# Mutating a nanobody against a phosphopantetheine-binding protein

The target is a phosphopantetheine-binding protein from Actinomycetes, possibly a single domain of a larger protein.

Target sequence: MNAPPSTSEDRQLTVDALRRAVPGLVPEDLDDLADADPLRERLELDSLDFLAFAETLAATARVRIDETDYPDLATLGSCVAFLHRRRASTP

The starting binder was a 116-residue nanobody.

Starting sequence: QVQLQESGGGLVQAGGSLRLSCAASGNIFSFGAMGWYRQAPGKEREFVAGILGSITMYADSVKGRFTISRDNAKNTVYLQMNSLKPEDTAVYYCAAIDLKRQSRYWGQGTQVTVSS

Predicted complex (target, then binder):
């Protein structure tokens, strides 16, 4: 087994999931994104955009995401923390 | 091109049920997100329910009353609406996100009217 994933890997997974799942995002939207920015408001995601993002993130990071986890996916920083917990504790 | 066609709307008494269908024509892959929005007169369009794979999401105002489901063989998504209230009166729109093409599609809408 490899070492636990790094936070930079978790960040890349989150940004990639946003780019893949949300139609109309341009690189500038993602480049200017600060860790504390509220993703849904900052990127103007509606609920279907968010669902697509969450499922894309779950698939690519190989973690389970339920509706009860969605409050943890509010910012780029919280997504990284969420992934760190879920990928570090998963066998 | 993807086209979405809603059906199943109509007039129903409060407390009643309706089932909306949204059939997708064209190549929407089974891993695409699909869902329902609604717009009442004088109000902004609001999210109702969405589904992607086995993952579902609901607006708080419809939880416990509405159920979204999907039949991948028919490329169709359903919205089962139970315990309908006059506040549910709106035009209901189907929406889909095609993850491969990174594009979003809308249906033309179907009217749901709930009389008291």
């Amino acid at each position: 087994m490899n070492a636990p994933p790094s936070t930079s890997e978790d960040r890349q997974l989150t940004v990639d999931a946003l780019r893949r799942a949300v139609p109309g995002l341009v690189p500038e939207d993602l480049d200017d994104l600060a860790d504390a920015d509220p993703l849904r408001e900052r990127l103007e995601l509606d609920s279907l955009d968010f669902l697509a993002f969450a499922e894309t993130l779950a698939a690519t990071a190989r973690v389970r995401i339920d509706e009860t986890d969605y409050p943890d996916l509010a910012t780029l920083g919280s997504c990284v923390a969420f992934l760190h917990r879920r990928r570090a504790s998963t066998p | 091109q993807v086209q979405l066609q809603e059906s199943g709307g109509g007039l129903v008494q409060a407390g009643g049920s309706l089932r909306l269908s949204c059939a997708a024509s064209g190549n929407i892959f089974s891993f695409g997100a699909m869902g329902w929005y609604r717009q009442a007169p004088g109000k902004e369009r609001e999210f109702v329910a969405g589904i992607l794979g086995s993952i579902t999401m609901y607006a708080d105002s419809v939880k416990g009353r509405f159920t979204i489901s999907r039949d991948n063989a028919k490329n169709t998504v359903y919205l089962q609406m139970n315990s309908l209230k006059p506040e549910d009166t709106a035009v209901y729109y189907c929406a889909a996100i095609d993850l491969k093409r990174q594009s979003r599609y809308w249906g033309q809408g179907t009217q749901v009217t709930v009389s008291s």

The site on the target was largely helical, spanning R19 to G24, D46 to T56 and I65 to Y70. It mixed hydrophobic residues (P23, L48, L51) with acidic ones (D46, D49, E55, D66, E67). Numbering is sequential along each chain and follows no antibody scheme.

Every structure and outcome here was computed, not measured. Each variant was made from the best design so far, the parent, and compared with it. Mutations are always in the nanobody.

## Q102->N

With Q102->N in CDR3, predicted binding was essentially unchanged. The glutamine had hydrogen-bonded to the target backbone at R19 and R20, whereas the shorter asparagine rested against target P23. Either those bonds mattered little or the new contact offset them. The parent stayed.

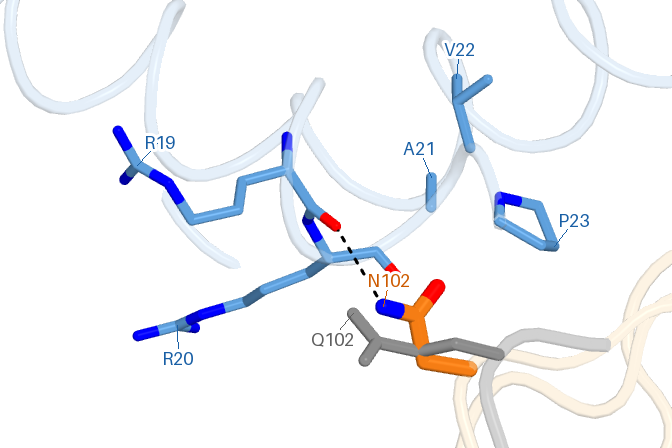
Q102->N near target residues R19 to P23, with the old side chain in gray, the new one in orange and the target in blue. The close-ups each come from a single predicted structure, whose polar contacts are dashed; the text counts only contacts that most of the models share.

## G50->M

G50->M in CDR2 was predicted to destabilize the complex severely. The glycine had only grazed target L48 and L51, and with methionine no reliable binding arrangement emerged. There was probably too little room for a long side chain, and the mutation was dropped.

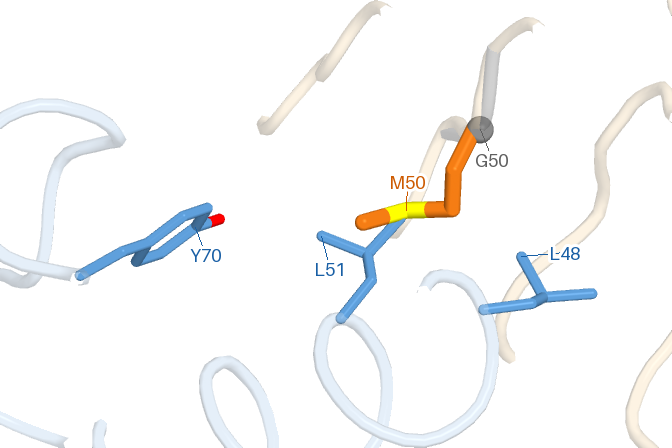
G50->M laid onto the parent's pose, beside target L48, L51 and Y70.

## G35->W and Y58->H

The variant combining G35->W in CDR1 with Y58->H in CDR2 ranked far lower and was discarded. The original residues had made marginal contact with target L48 and E67, respectively, and the new complex could not be modelled with confidence. Crowding by tryptophan was plausible, but the pair could not be separated.

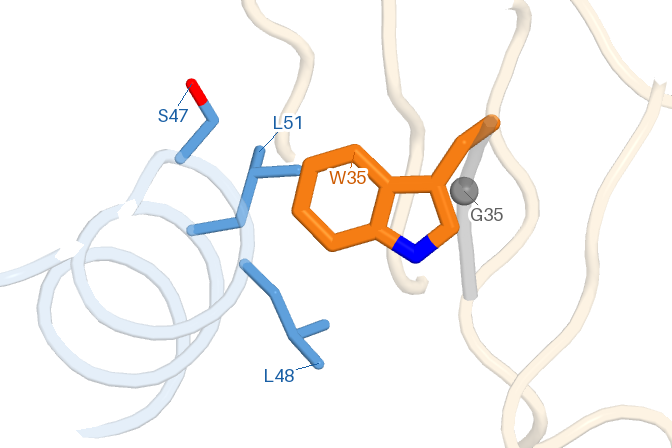
G35->W with target S47, L48 and L51.

## G50->H, A95->T, A96->G and R104->S

Predicted binding was much weaker with G50->H and the CDR3 mutations A95->T, A96->G and R104->S, and none was kept. The first three positions had all skirted target L48, while the arginine had formed salt bridges with target D46 and D49. Added bulk or lost charge could each explain why no dependable pose remained.

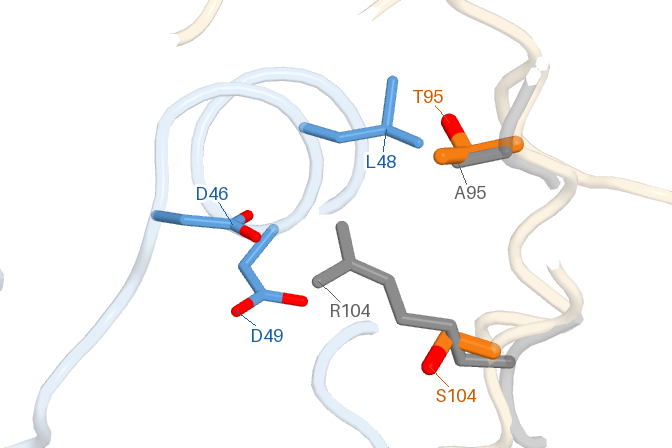
R104->S and A95->T laid onto the parent's pose, near target D46, L48 and D49.

## G35->M

On its own, G35->M was predicted to impair binding greatly, so the parent stayed. The glycine had lain just within reach of target L48, and the methionine variant found no convincing fit. As with tryptophan, the side chain may have claimed space that the target's leucine needed.

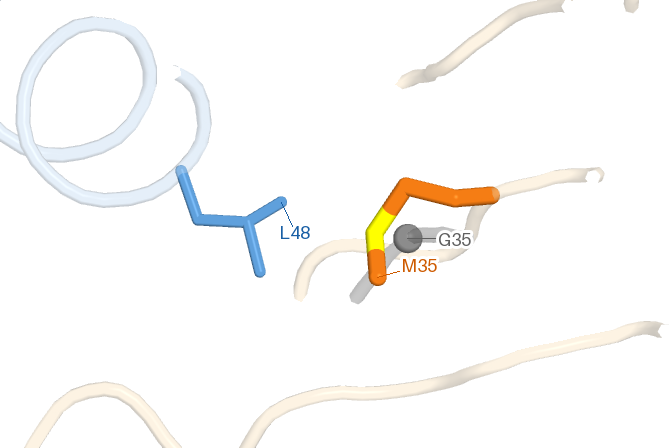
G35->M beside target L48.

## G35->A and L99->I

G35->A together with L99->I in CDR3 ranked lower and was set aside. Alanine made fuller contact with target L48 than glycine had. However, leucine's contact with target A21 gave way to faint isoleucine contacts with target R20, A52 and T56. The cost could have come from that loss or from crowding at nanobody position 35.

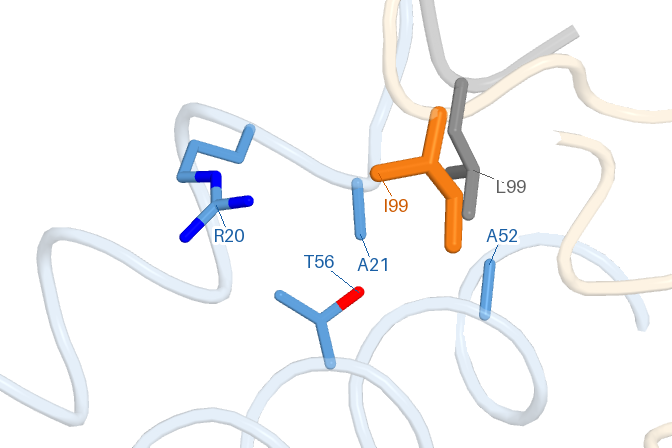
L99->I among target R20, A21, A52 and T56.

## G50->A

G50->A left predicted binding about the same and was not adopted. Like glycine, alanine only brushed target L48 and L51. Nearby contacts reshuffled: nanobody I55 moved from target L51 to Y70, for example, and nanobody Y37 lost its hydrogen bond to the backbone of target L48. The position apparently had room for a methyl group but gained nothing from it.

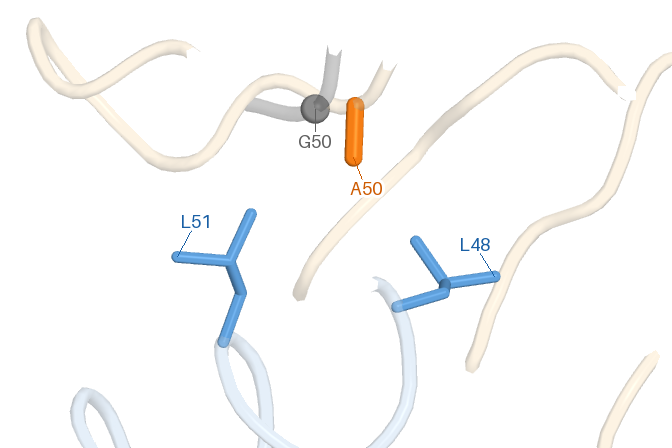
G50->A next to target L48 and L51.

## R104->N

R104->N was predicted to weaken binding and was dropped. The arginine's salt bridges with target D46 and D49 disappeared, leaving asparagine with a glancing contact at target P23. This suggested that the aspartates favored a long, positively charged partner.

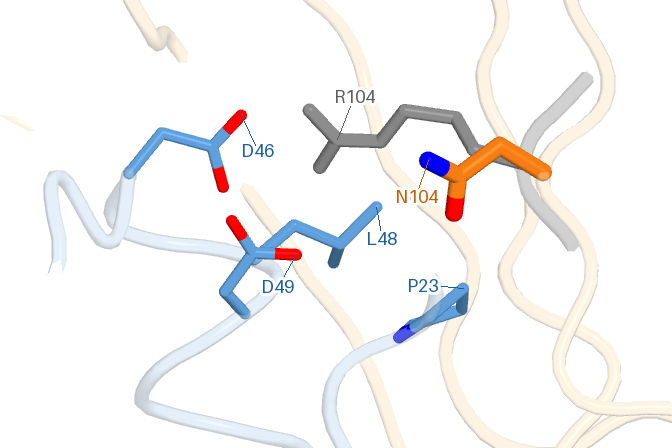
R104->N with target P23, D46, L48 and D49.

## A33->F

The CDR1 mutation A33->F ranked far below the parent and was discarded. Alanine had sat against target L48, and phenylalanine left the pose unresolved. Both are hydrophobic, so the ring's size was the likely problem.

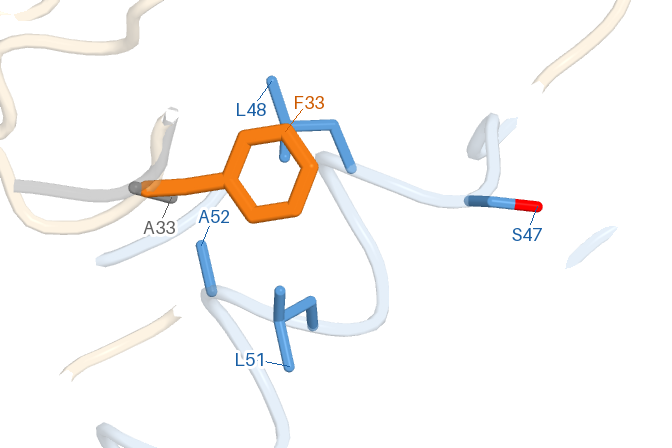
A33->F laid onto the parent's pose, near target S47, L48, L51 and A52.

## M57->L

M57->L in CDR2 was predicted to stabilize the complex, and this variant became the parent. Methionine had touched target S47 and Y70, while leucine kept Y70 and exchanged S47 for E67. The branched, less flexible side chain may have fitted better against the tyrosine ring and the glutamate's carbon chain.

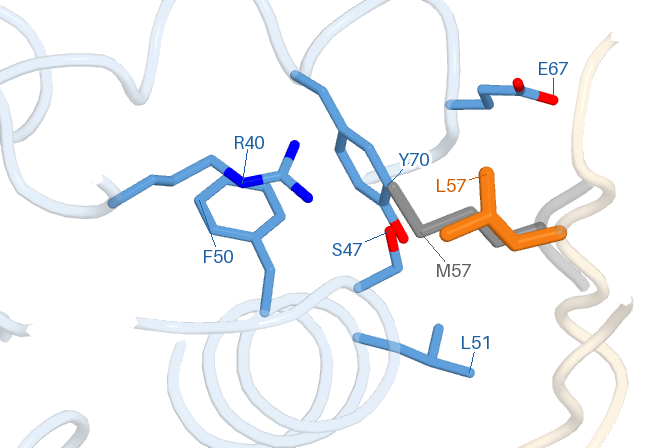
M57->L with target residues including S47, E67 and Y70.

## L52->M and Q102->R

Predicted binding was stronger with L52->M in CDR2 and Q102->R, and both were carried forward. Methionine retained leucine's contacts with target L51 and E55 and also reached target A52. Arginine lost glutamine's hydrogen bond to the backbone of target R19 and only skimmed that region. Broader coverage of the helix by methionine was an attractive explanation, though neither mutation was tested alone.

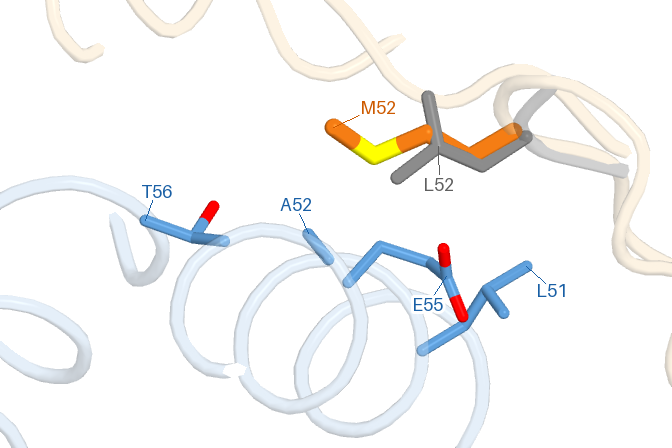
L52->M against target L51, A52, E55 and T56.

## I55->L

I55->L in CDR2 ranked higher and gave the next parent. Isoleucine had contacted target L51 and E55, whereas leucine lay against target A54, E55, I65 and D66. The backbone of nanobody T56 gained a hydrogen bond to target Y70, although nanobody L57 lost touch with target E67. Moving the branch point outward seemingly let the side chain reach the loop beyond the helix.

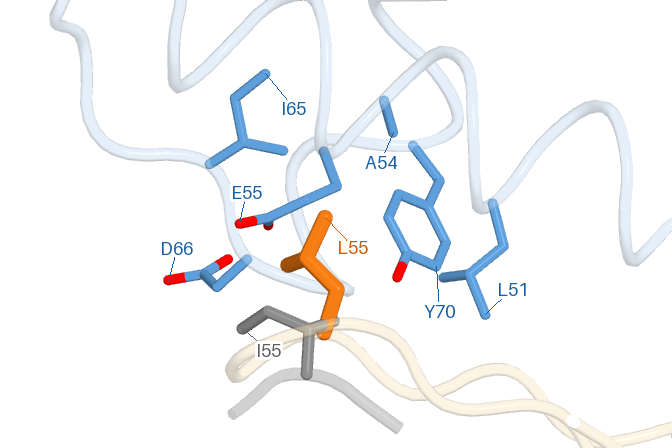
I55->L with target L51, A54, E55, I65, D66 and Y70.

## L55->K, R102->N, S103->K and R104->K

Together, L55->K, R102->N, S103->K and R104->K were predicted to improve binding, and all entered the parent. Nanobody K55 gave up some of leucine's packing but formed salt bridges with target E55 and D66 and a hydrogen bond to the backbone of target I65. Nanobody K104 preserved the salt bridges to target D46 and D49 and added contact with P23.

In the nanobody, N102 lost arginine's hold on target R19 and P23, and position 103 remained peripheral. Its Y37 gained a hydrogen bond to the backbone of target L48 and its L57 regained target E67, while its T56 lost the bond to target Y70. Lysine suited the acidic patch chemically, but no single mutation could take the credit.

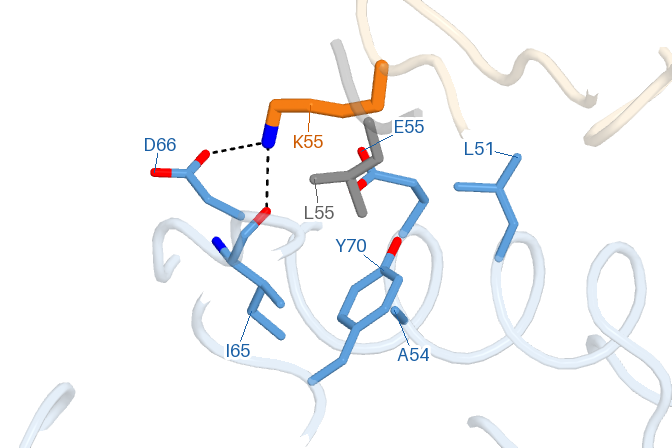
L55->K with target L51, A54, E55, I65, D66 and Y70.

## A33->Y, G50->L, L57->F and K103->R

The combination of A33->Y, G50->L, L57->F and K103->R was predicted to destabilize the complex badly and was discarded. No trustworthy pose remained to compare with the parent, where alanine met target L48 and A52 and leucine met target E67 and Y70. Large residues at nanobody positions 33 and 50 had each been costly alone, making crowding a likely cause.

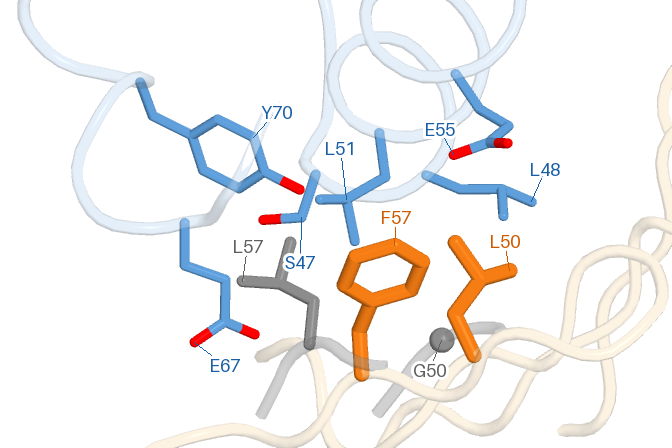
L57->F and G50->L with target S47, L48, L51, E55, E67 and Y70.

## I51->L

I51->L in CDR2 ranked level with the parent, which stayed. Isoleucine had been in slight contact with the target's L51, and leucine added only an equally faint touch on target L48. Neither seemed to contribute much.

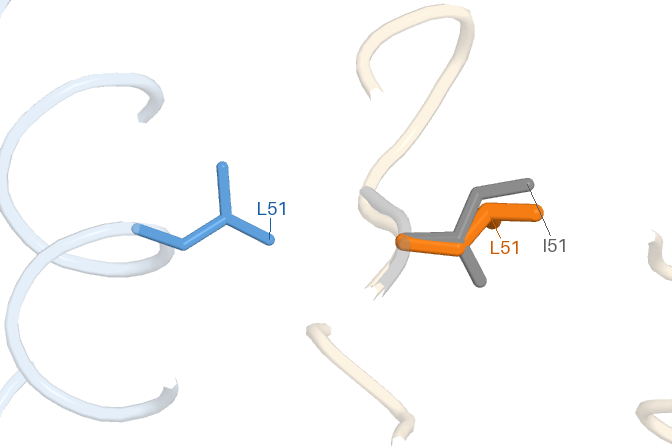
Nanobody I51->L beside the target's L51.

## K103->R

Predicted binding hardly moved with K103->R, and the lysine was retained. Both residues just grazed target P23, so exchanging one positive side chain for another changed little at the interface.

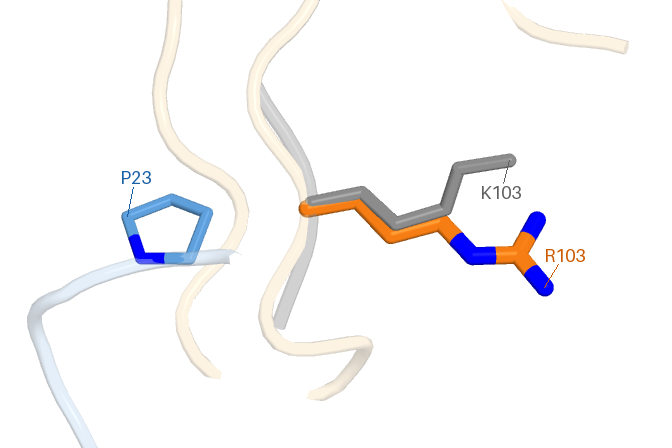
K103->R near target P23.

## M52->W and I97->L

M52->W paired with I97->L in CDR3 was predicted to impair binding and was not kept. Each new residue touched the same target partners as before: L51, A52 and E55 for tryptophan, and P23 and L48 for leucine.

The differences lay elsewhere. Nanobody K55 lost its salt bridge with target E55 and came near the like-charged target R64. Nanobody A33 and K104 also lost contact with target A52 and P23, respectively. Either mutation could have nudged its neighbors out of place.

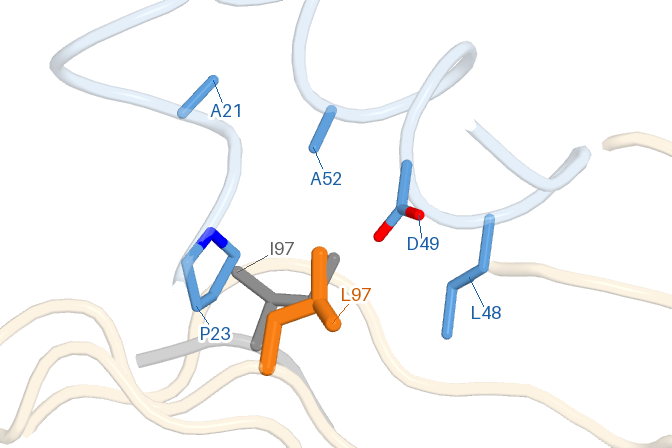
I97->L with target A21, P23, L48, D49 and A52.

## K103->A

K103->A made no appreciable difference to predicted binding, so the parent stayed. Alanine touched target P23 as lightly as lysine had, suggesting that neither length nor charge mattered much here.

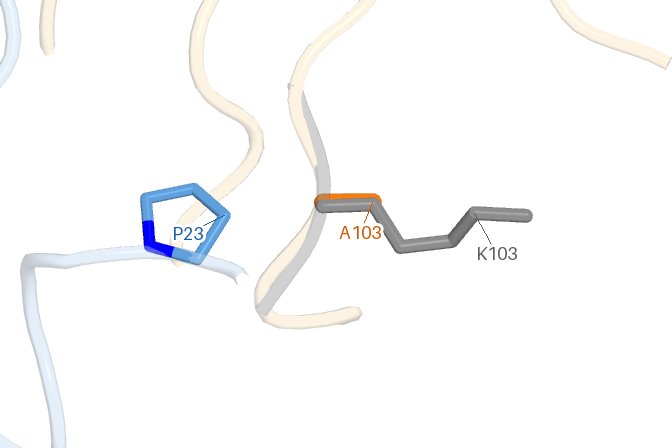
K103->A near target P23.

## K104->D

With K104->D, predicted binding was far weaker, and the mutation was dropped. Lysine had leaned on target P23 and paired with target D46 and D49, but the aspartate variant could not be placed reliably. Repulsion between the acids would explain why this reversal cost more than neutral asparagine had in an earlier parent.

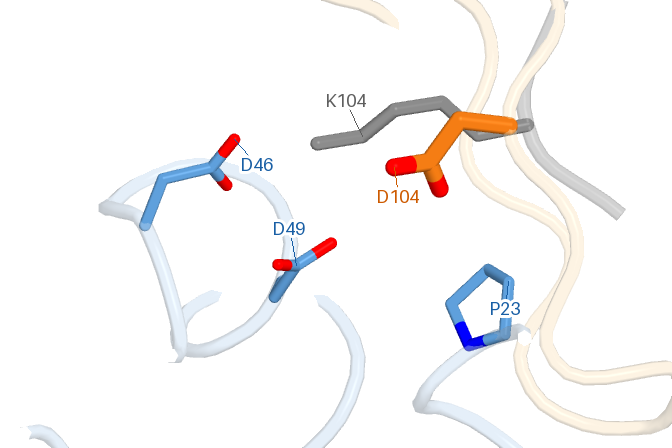
K104->D laid onto the parent's pose, beside target P23, D46 and D49.

## The final design

The best design overall carried L52->M, I55->K, M57->L, Q102->N, S103->K and R104->K relative to the start. It ranked far higher than the starting nanobody, and its interface was predicted with confidence.

Final sequence: QVQLQESGGGLVQAGGSLRLSCAASGNIFSFGAMGWYRQAPGKEREFVAGIMGSKTLYADSVKGRFTISRDNAKNTVYLQMNSLKPEDTAVYYCAAIDLKRNKKYWGQGTQVTVSS

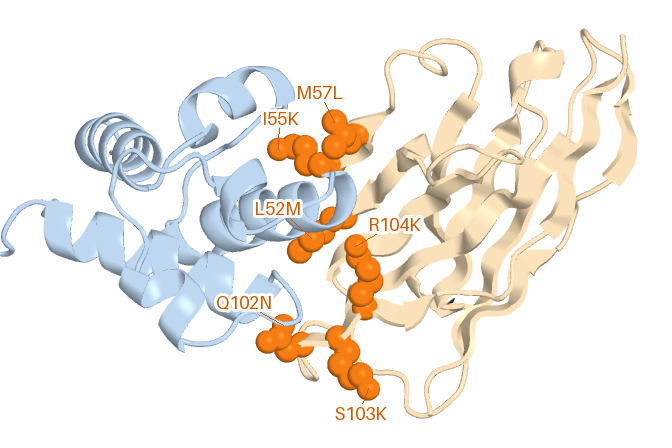
The final complex, with the target in pale blue, the nanobody in pale orange and side chains that differ from the start as orange spheres.

## What this target wants from a binder

The predictions favored a snug hydrophobic center around target L48, formed by nanobody A33, Y37, F47 and I97, with Y37 also hydrogen-bonding to target D46. These residues were already present at the start. Medium-sized nonpolar side chains extended that surface: nanobody M52 on target L51 and A52, nanobody L57 on target Y70, and nanobody L99 on target A21.

Around the center, the favored design met the target's acids with positive charge. The clearest case was lysine or arginine at nanobody position 104, facing target D46 and D49. Nanobody K55 paired with target E55 and D66, although its benefit was never isolated, and the framework's K63 paired with target E67. Nanobody positions 51, 102 and 103 tolerated the substitutions tried.

Above all, the predictions argued against bulk near target L48. They favored alanine at nanobody position 33, glycine at 35, and glycine or alanine at 50. They also disfavored removing the positive charge at nanobody position 104, and especially replacing it with an acid.